An acetyltransferase domain containing protein offers a binder a chemically mixed site. A helix carries greasy and aromatic side chains among polar ones, and nearby strands add charges of both signs. The problem is to cover the nonpolar surface without leaving buried polar groups short of partners. All structures and binding effects described here are computed, and none has been measured.

Target sequence: MPEIEIRPVSAKDFFSYPEARRLIKEYSKECANRTLAASPPNEDQYLKLEDMGLLKAAGAFNGDTMVGFVVVVFSFVPHFKEETLASTESLFLSKSFRTGNNGLKLLQWARNTAVLFGSAGLFVSAPAGSRLEKLLSHKAEKTNSVFFLEGLCS

Starting minibinder, 69 residues: SDPDLRTLAKTFIDFAKKAKDKEILAKRVFAYLREYREDPRRFLEILERENPKIFEEFRPYLMEELRKS

This is the structural model for those sequences.
Amino acid sequence: MPEIEIRPVSAKDFFSYPEARRLIKEYSKECANRTLAASPPNEDQYLKLEDMGLLKAAGAFNGDTMVGFVVVVFSFVPHFKEETLASTESLFLSKSFRTGNNGLKLLQWARNTAVLFGSAGLFVSAPAGSRLEKLLSHKAEKTNSVFFLEGLCS
Amino acid sequence: SDPDLRTLAKTFIDFAKKAKDKEILAKRVFAYLREYREDPRRFLEILERENPKIFEEFRPYLMEELRKS
Repeated sequence: MPEIEIRPVSAKDFFSYPEARRLIKEYSKECANRTLAASPPNEDQYLKLEDMGLLKAAGAFNGDTMVGFVVVVFSFVPHFKEETLASTESLFLSKSFRTGNNGLKLLQWARNTAVLFGSAGLFVSAPAGSRLEKLLSHKAEKTNSVFFLEGLCS
Repeated sequence: SDPDLRTLAKTFIDFAKKAKDKEILAKRVFAYLREYREDPRRFLEILERENPKIFEEFRPYLMEELRKS
């Protein structure tokens, strides 16, 4: 039975899980932005943000095996006094576990985390044309579009 | 459900360790419980089991929110 449980994890502990390297690689293969997908995660920056209280992470677990993750980052929004923005920096679930409501469990944890932080809301990013984007179109208001302007040296 | 409440309790504990305002954090978790129609008494039982020290630290604020609910 492909049961999953969502557990908060520290950034330090996340990178210590045996599955982390595989999940990061799988995530990169599904990333819509191929320029950024070539870059590995910067573990030191994750640890720094966590130490500042600006990053919270969770794993999706089948027993003791991590099969997914979500990372929420917080930023201050100077244009809107006393507001913070919560965003899913990354959200991934191994393909074989994308059944039932498993993806919604990760999203619920992310929203829960944004609420407890006191953020005005949660921005969730999805690769363009992805299954996650389709799911979000039924669960959330689309308020923004994000476009990548590739760096040019010509 | 108990697994969802356990996840919420663990997340609350994580925020509680660095909380500057215990009253505000307690209000936020109860706002979540109300919005999602979760059982606040069951949440508090799970929270106490997960971390009795943090539960005791937040007890006055949590009990006040329970009284209002």

Each step makes one change to the binder and is compared with the reference, the best design up to that point.

## Step 1: Phe15

In the binder's first helix, Phe15 rests against the target's Lys56, Thr113, Leu116 and Phe117. On changing phenylalanine 15 to valine, predicted binding is much weaker. The variant has no reliable bound structure, but valine is probably too short to span this patch.

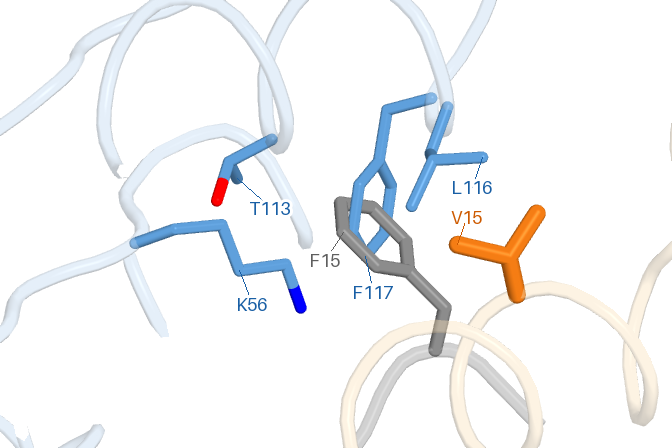
Phenylalanine 15 to valine, with the old side chain gray, the new one orange, and target Lys56, Thr113, Leu116 and Phe117 blue. Throughout, dashed lines are the polar contacts of just the one model drawn; only those that persist from model to model count as bonds in the text.

## Step 2: Thr11

The binder's Thr11 hydrogen bonds to target Trp109 and touches Leu116. Changing threonine 11 to serine leaves predicted binding essentially unchanged, so the reference stays. Serine keeps the hydrogen bond and loses the Leu116 contact, suggesting that the hydroxyl matters more than the methyl.

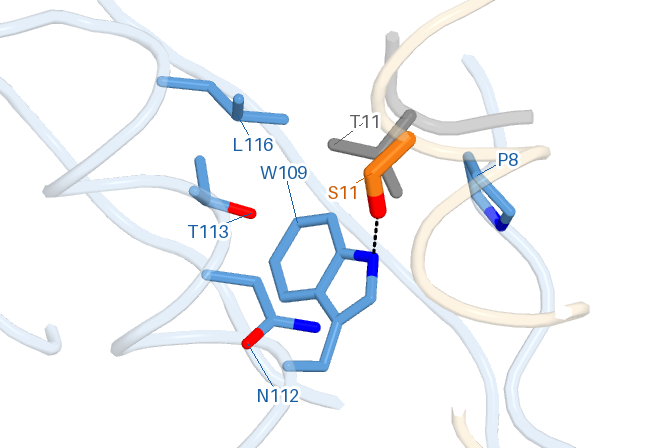
Threonine 11 to serine, beside target Trp109 and Leu116.

## Step 3: Arg28

From the binder's second helix, Arg28 lies along target Leu116, Phe117 and Gly118, hydrogen bonding to the backbone of Leu116 and Phe117. With arginine 28 to tryptophan, computed binding goes down sharply. No dependable complex emerges, perhaps because a rigid ring cannot reproduce arginine's bonds.

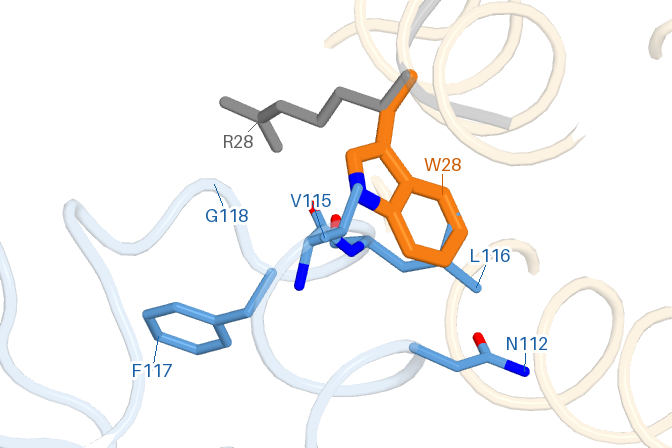
Arginine 28 to tryptophan, overlaid on the reference pose near target Leu116, Phe117 and Gly118.

## Step 4: Phe15

Changing phenylalanine 15 to glycine removes the side chain that covers target Lys56, Thr113, Leu116 and Phe117. Predicted affinity is far lower, and the binder's placement is uncertain. Glycine likely leaves a gap and may also loosen the helix.

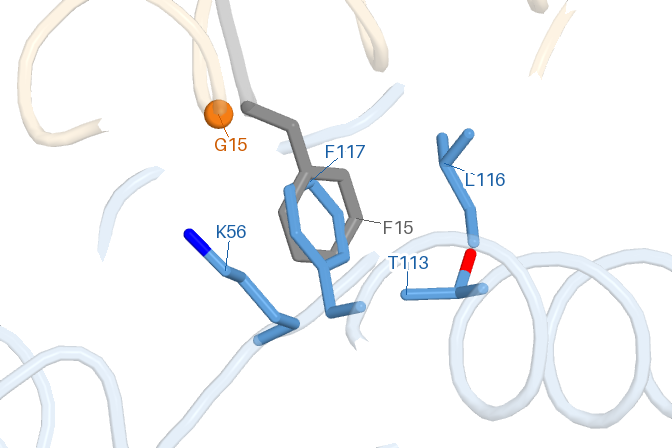
Phenylalanine 15 to glycine, facing target Lys56, Thr113, Leu116 and Phe117.

## Step 5: Leu8

Leu8, in the binder's first helix, leans on target Asn112. With leucine 8 to alanine, predicted binding is improved, and this variant becomes the reference. Alanine only grazes Asn112. Elsewhere, binder Arg28 gains contact with target Val115, while binder Tyr36 loses its hydrogen bond to target Arg111. Removing greasy bulk beside a polar amide may let the helices settle differently, though the contacts do not clearly explain the gain.

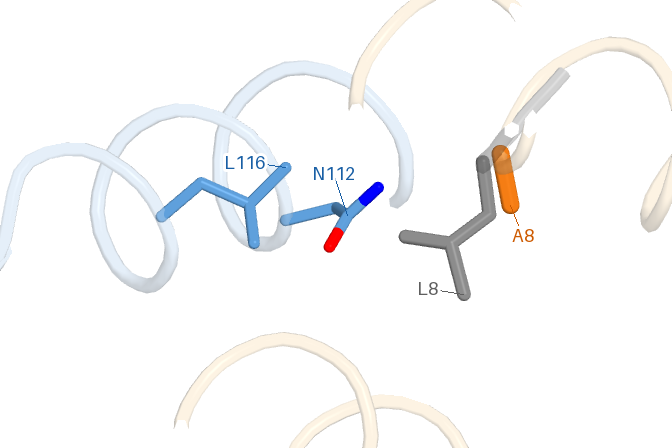
Leucine 8 to alanine, near target Asn112 and Leu116.

## Step 6: Thr11

Changing threonine 11 to isoleucine puts a larger, nonpolar side chain where threonine bonds to target Trp109. By the model, this variant is much less likely to bind, and it has no trustworthy placement. Losing the hydroxyl plausibly strands the tryptophan's ring NH, and the added bulk may crowd it.

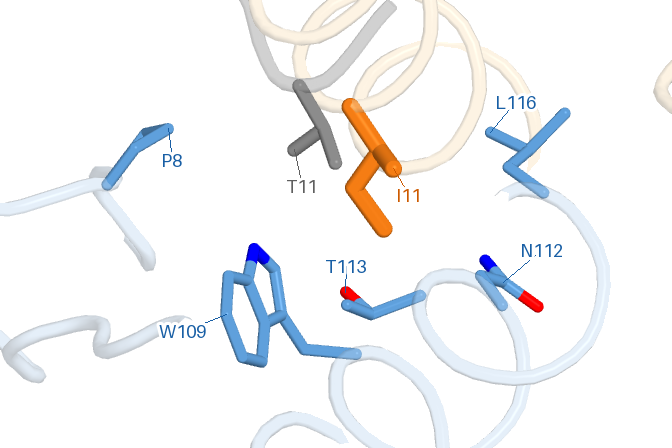
Threonine 11 to isoleucine, beside target Trp109 and Leu116.

## Step 7: Arg28

In the reference, binder Arg28 touches target Val115, Leu116 and Gly118 and retains its backbone hydrogen bonds. Changing arginine 28 to serine greatly reduces predicted binding. The complex is poorly defined, and although serine can donate a hydrogen bond, it presumably cannot reach that backbone.

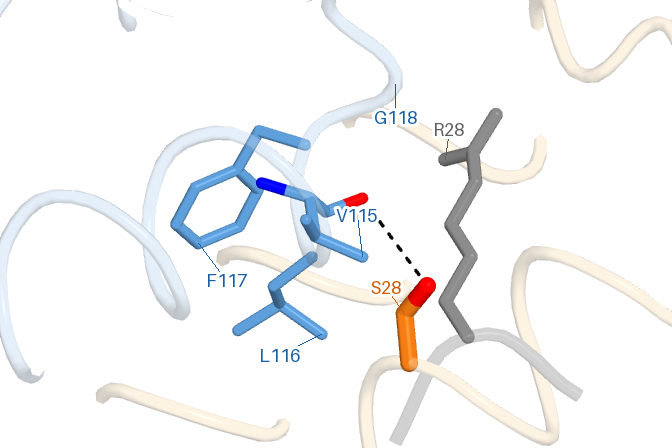
Arginine 28 to serine, with target Val115, Leu116, Phe117 and Gly118.

## Step 8: Arg28

Changing arginine 28 to tyrosine offers the same target backbone a hydroxyl on an aromatic ring. Predicted binding is far weaker, with no convincing bound arrangement. Size and a donor together seem insufficient without arginine's flexibility and positive charge.

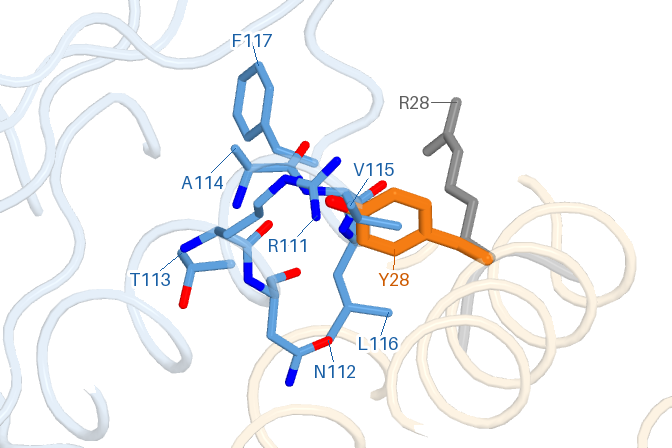
Arginine 28 to tyrosine, overlaid on the reference pose near target Val115, Leu116 and Phe117.

## Step 9: Phe12

The binder's Phe12, in the first helix, only brushes target Leu116. On changing phenylalanine 12 to tryptophan, computed binding drops steeply and the docking becomes unreliable. So slight a contact does not explain the loss, but the larger ring might disturb the binder's own packing.

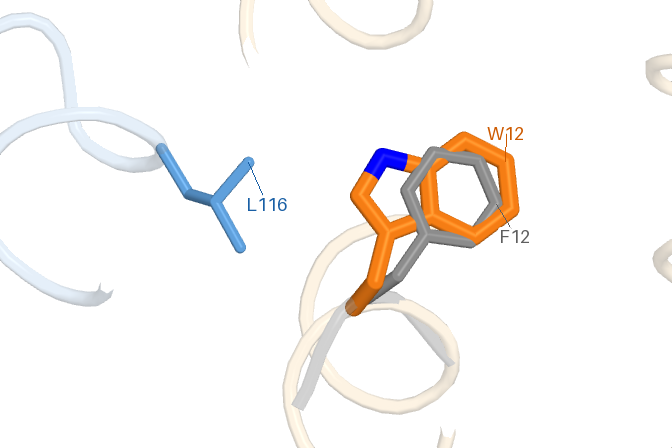
Phenylalanine 12 to tryptophan, overlaid on the reference pose beside target Leu116.

## Step 10: Phe15

Changing phenylalanine 15 to aspartate brings a negative charge to where the ring meets target Lys56, Thr113, Leu116 and Phe117. Predicted affinity is much lower, and no clear complex forms. Burying a carboxylate on this largely nonpolar surface probably costs more than any attraction to the lysine repays.

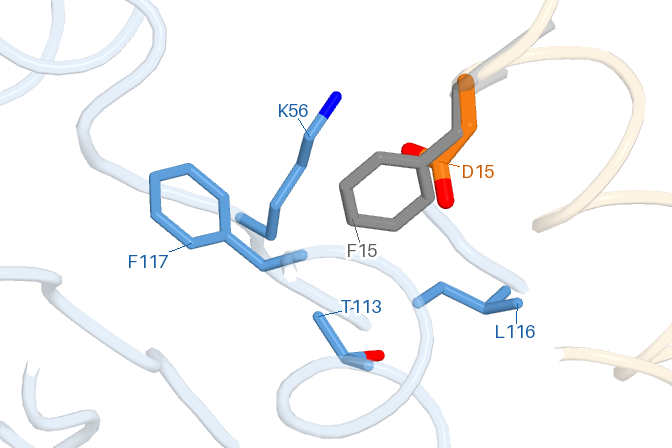
Phenylalanine 15 to aspartate, overlaid on the reference pose with target Lys56, Thr113, Leu116 and Phe117.

## Step 11: Phe15

Changing phenylalanine 15 to leucine keeps a sizeable hydrophobic group at that same patch. Predicted binding is severely reduced, again without a credible bound structure. Since valine, glycine and aspartate also fare badly, the patch appears to need the ring's reach and flat shape as well as its greasiness.

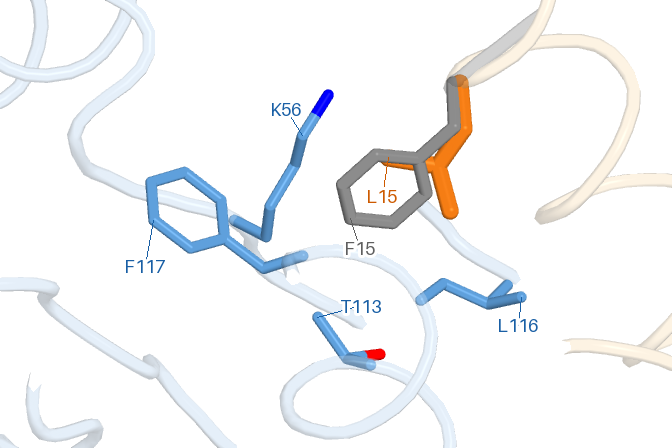
Phenylalanine 15 to leucine, overlaid on the reference pose with target Lys56, Thr113, Leu116 and Phe117.

## Step 12: Arg6

Early in the binder's first helix, Arg6 forms a salt bridge with target Glu5. With arginine 6 to phenylalanine, predicted binding is weaker. The ring hardly reaches Glu5, and the lost charge pairing is the likely cost.

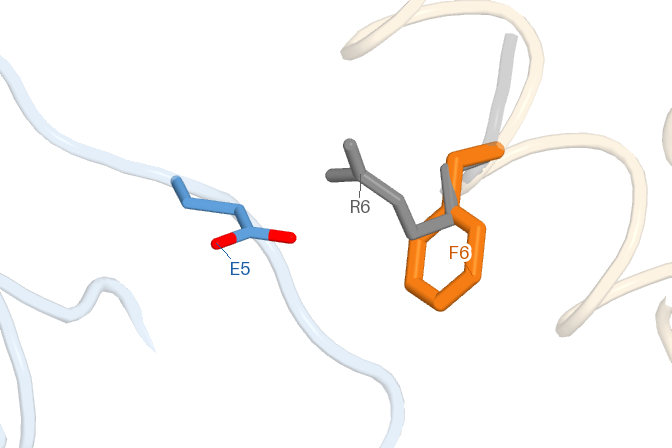
Arginine 6 to phenylalanine, beside target Glu5.

## Step 13: Thr11

Changing threonine 11 to glycine strips away the side chain that meets target Trp109 and Leu116. Computed binding goes far down, leaving the binder's position unresolved. Of the replacements tried here, only serine is tolerated, which points to the hydroxyl, although glycine's flexibility may add to the penalty.

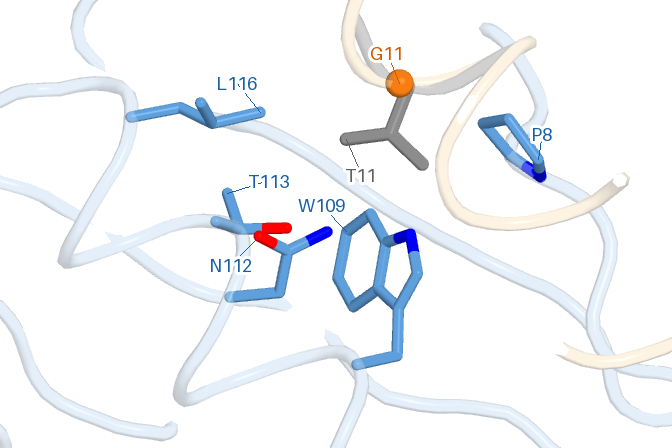
Threonine 11 to glycine, overlaid on the reference pose near target Trp109 and Leu116.

## Step 14: Val29

Val29, in the binder's second helix, sits against target Leu116. Changing valine 29 to glutamate makes the design far less likely to bind, by the model. No firm geometry is available, but a charge would probably shed water here with only a leucine for a partner.

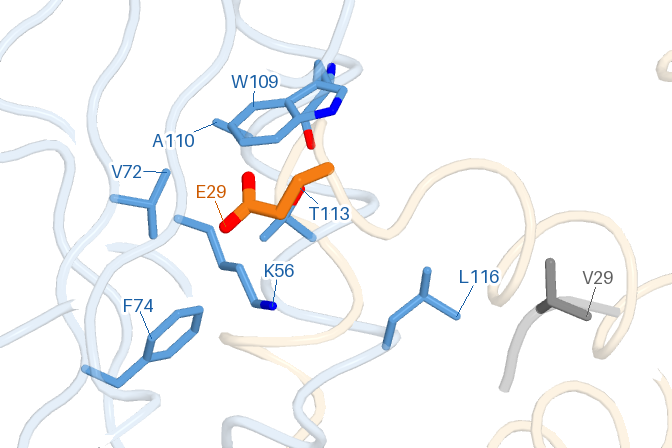
Valine 29 to glutamate, overlaid on the reference pose with target residues including Trp109, Thr113 and Leu116.

## Step 15: Tyr32

Also in the second helix, binder Tyr32 hydrogen bonds to target Gln108 and touches both it and Asn112. With tyrosine 32 to isoleucine, predicted binding is much stronger, and the change joins Ala8 in the reference.

Isoleucine gives up Gln108 and nestles against target Asn112, Val115 and Leu116. Binder Thr11 now also presses against target Trp109, and binder Tyr36 gains packing and a hydrogen bond with target Asn112. A compact, branched side chain seems to fit this nonpolar stretch better and let its neighbors close in, outweighing the lost hydrogen bond.

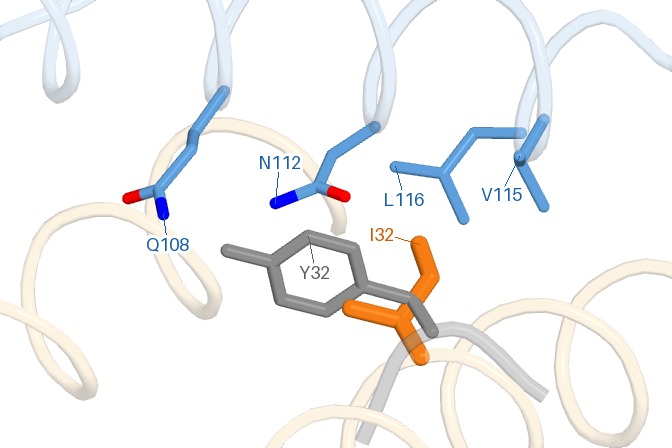
Tyrosine 32 to isoleucine, among target Gln108, Asn112, Val115 and Leu116.

## Step 16: Lys10

Lys10, in the binder's first helix, contacts Pro8 on a target strand. On changing lysine 10 to leucine, predicted affinity is higher, and the variant becomes the reference. Leucine lies against both Arg7 and Pro8 of the target. It may supply better nonpolar packing while removing a positive charge near Arg7. The gain comes even though binder Arg6 now sits close to that like-charged residue.

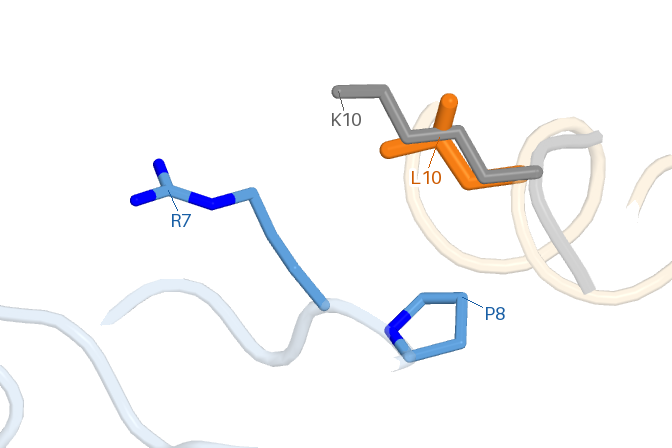
Lysine 10 to leucine, beside target Arg7 and Pro8.

## Step 17: Arg6

Binder Arg6 now pairs with target Glu5 while lying near target Arg7. With arginine 6 to proline, computed binding goes down, so the reference stands. Proline makes no lasting target contact, and binder Leu10 loses touch with Arg7, though binder Arg28 gains contact with target Gly118. As with phenylalanine, losing the salt bridge is a likely cause, and proline may also distort the helix.

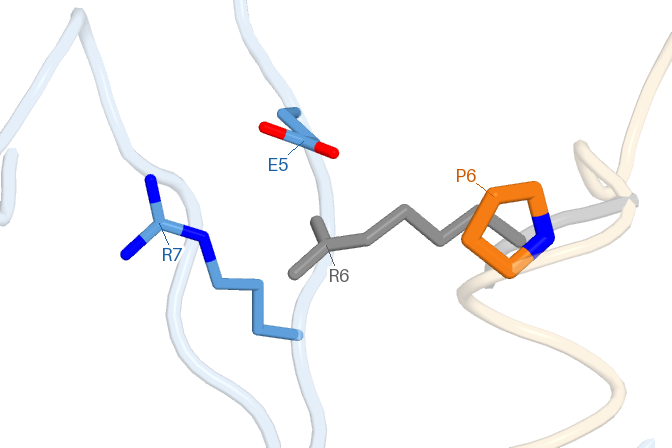
Arginine 6 to proline, near target Glu5 and Arg7.

## What this target wants

The best design combines leucine 8 to alanine, tyrosine 32 to isoleucine and lysine 10 to leucine. Its predicted binding is far stronger than that of the start, and its interface is modelled with confidence.

Final sequence: SDPDLRTAALTFIDFAKKAKDKEILAKRVFAILREYREDPRRFLEILERENPKIFEEFRPYLMEELRKS

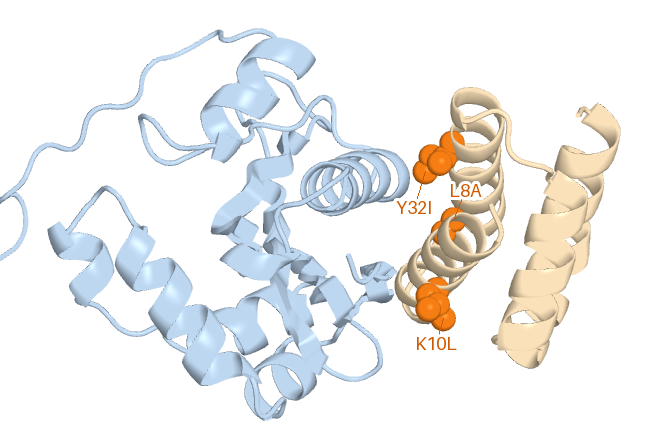
The final complex, with the target pale blue, the binder pale orange and the side chains that differ from the start as orange spheres.

The predictions favor a nonpolar cluster around target Leu116, built from binder Phe15, Val29 and Ile32, with the untested Leu25 alongside. They also favor a small residue at binder position 8, and leucine at position 10 against the target strand.

Around this cluster, the preferred polar groups are a small hydroxyl side chain at binder position 11 for target Trp109, arginine at 28 for the backbone of target Leu116 and Phe117, and arginine at 6 for target Glu5. Binder Asp14 and Glu35 form modelled salt bridges with target Lys56 and Arg111, respectively, but no step tests their value.

The predictions argue against shrinking the binder's Phe15, replacing Arg6 or Arg28, removing the hydroxyl at 11, enlarging Phe12, or placing an acidic side chain against target Leu116.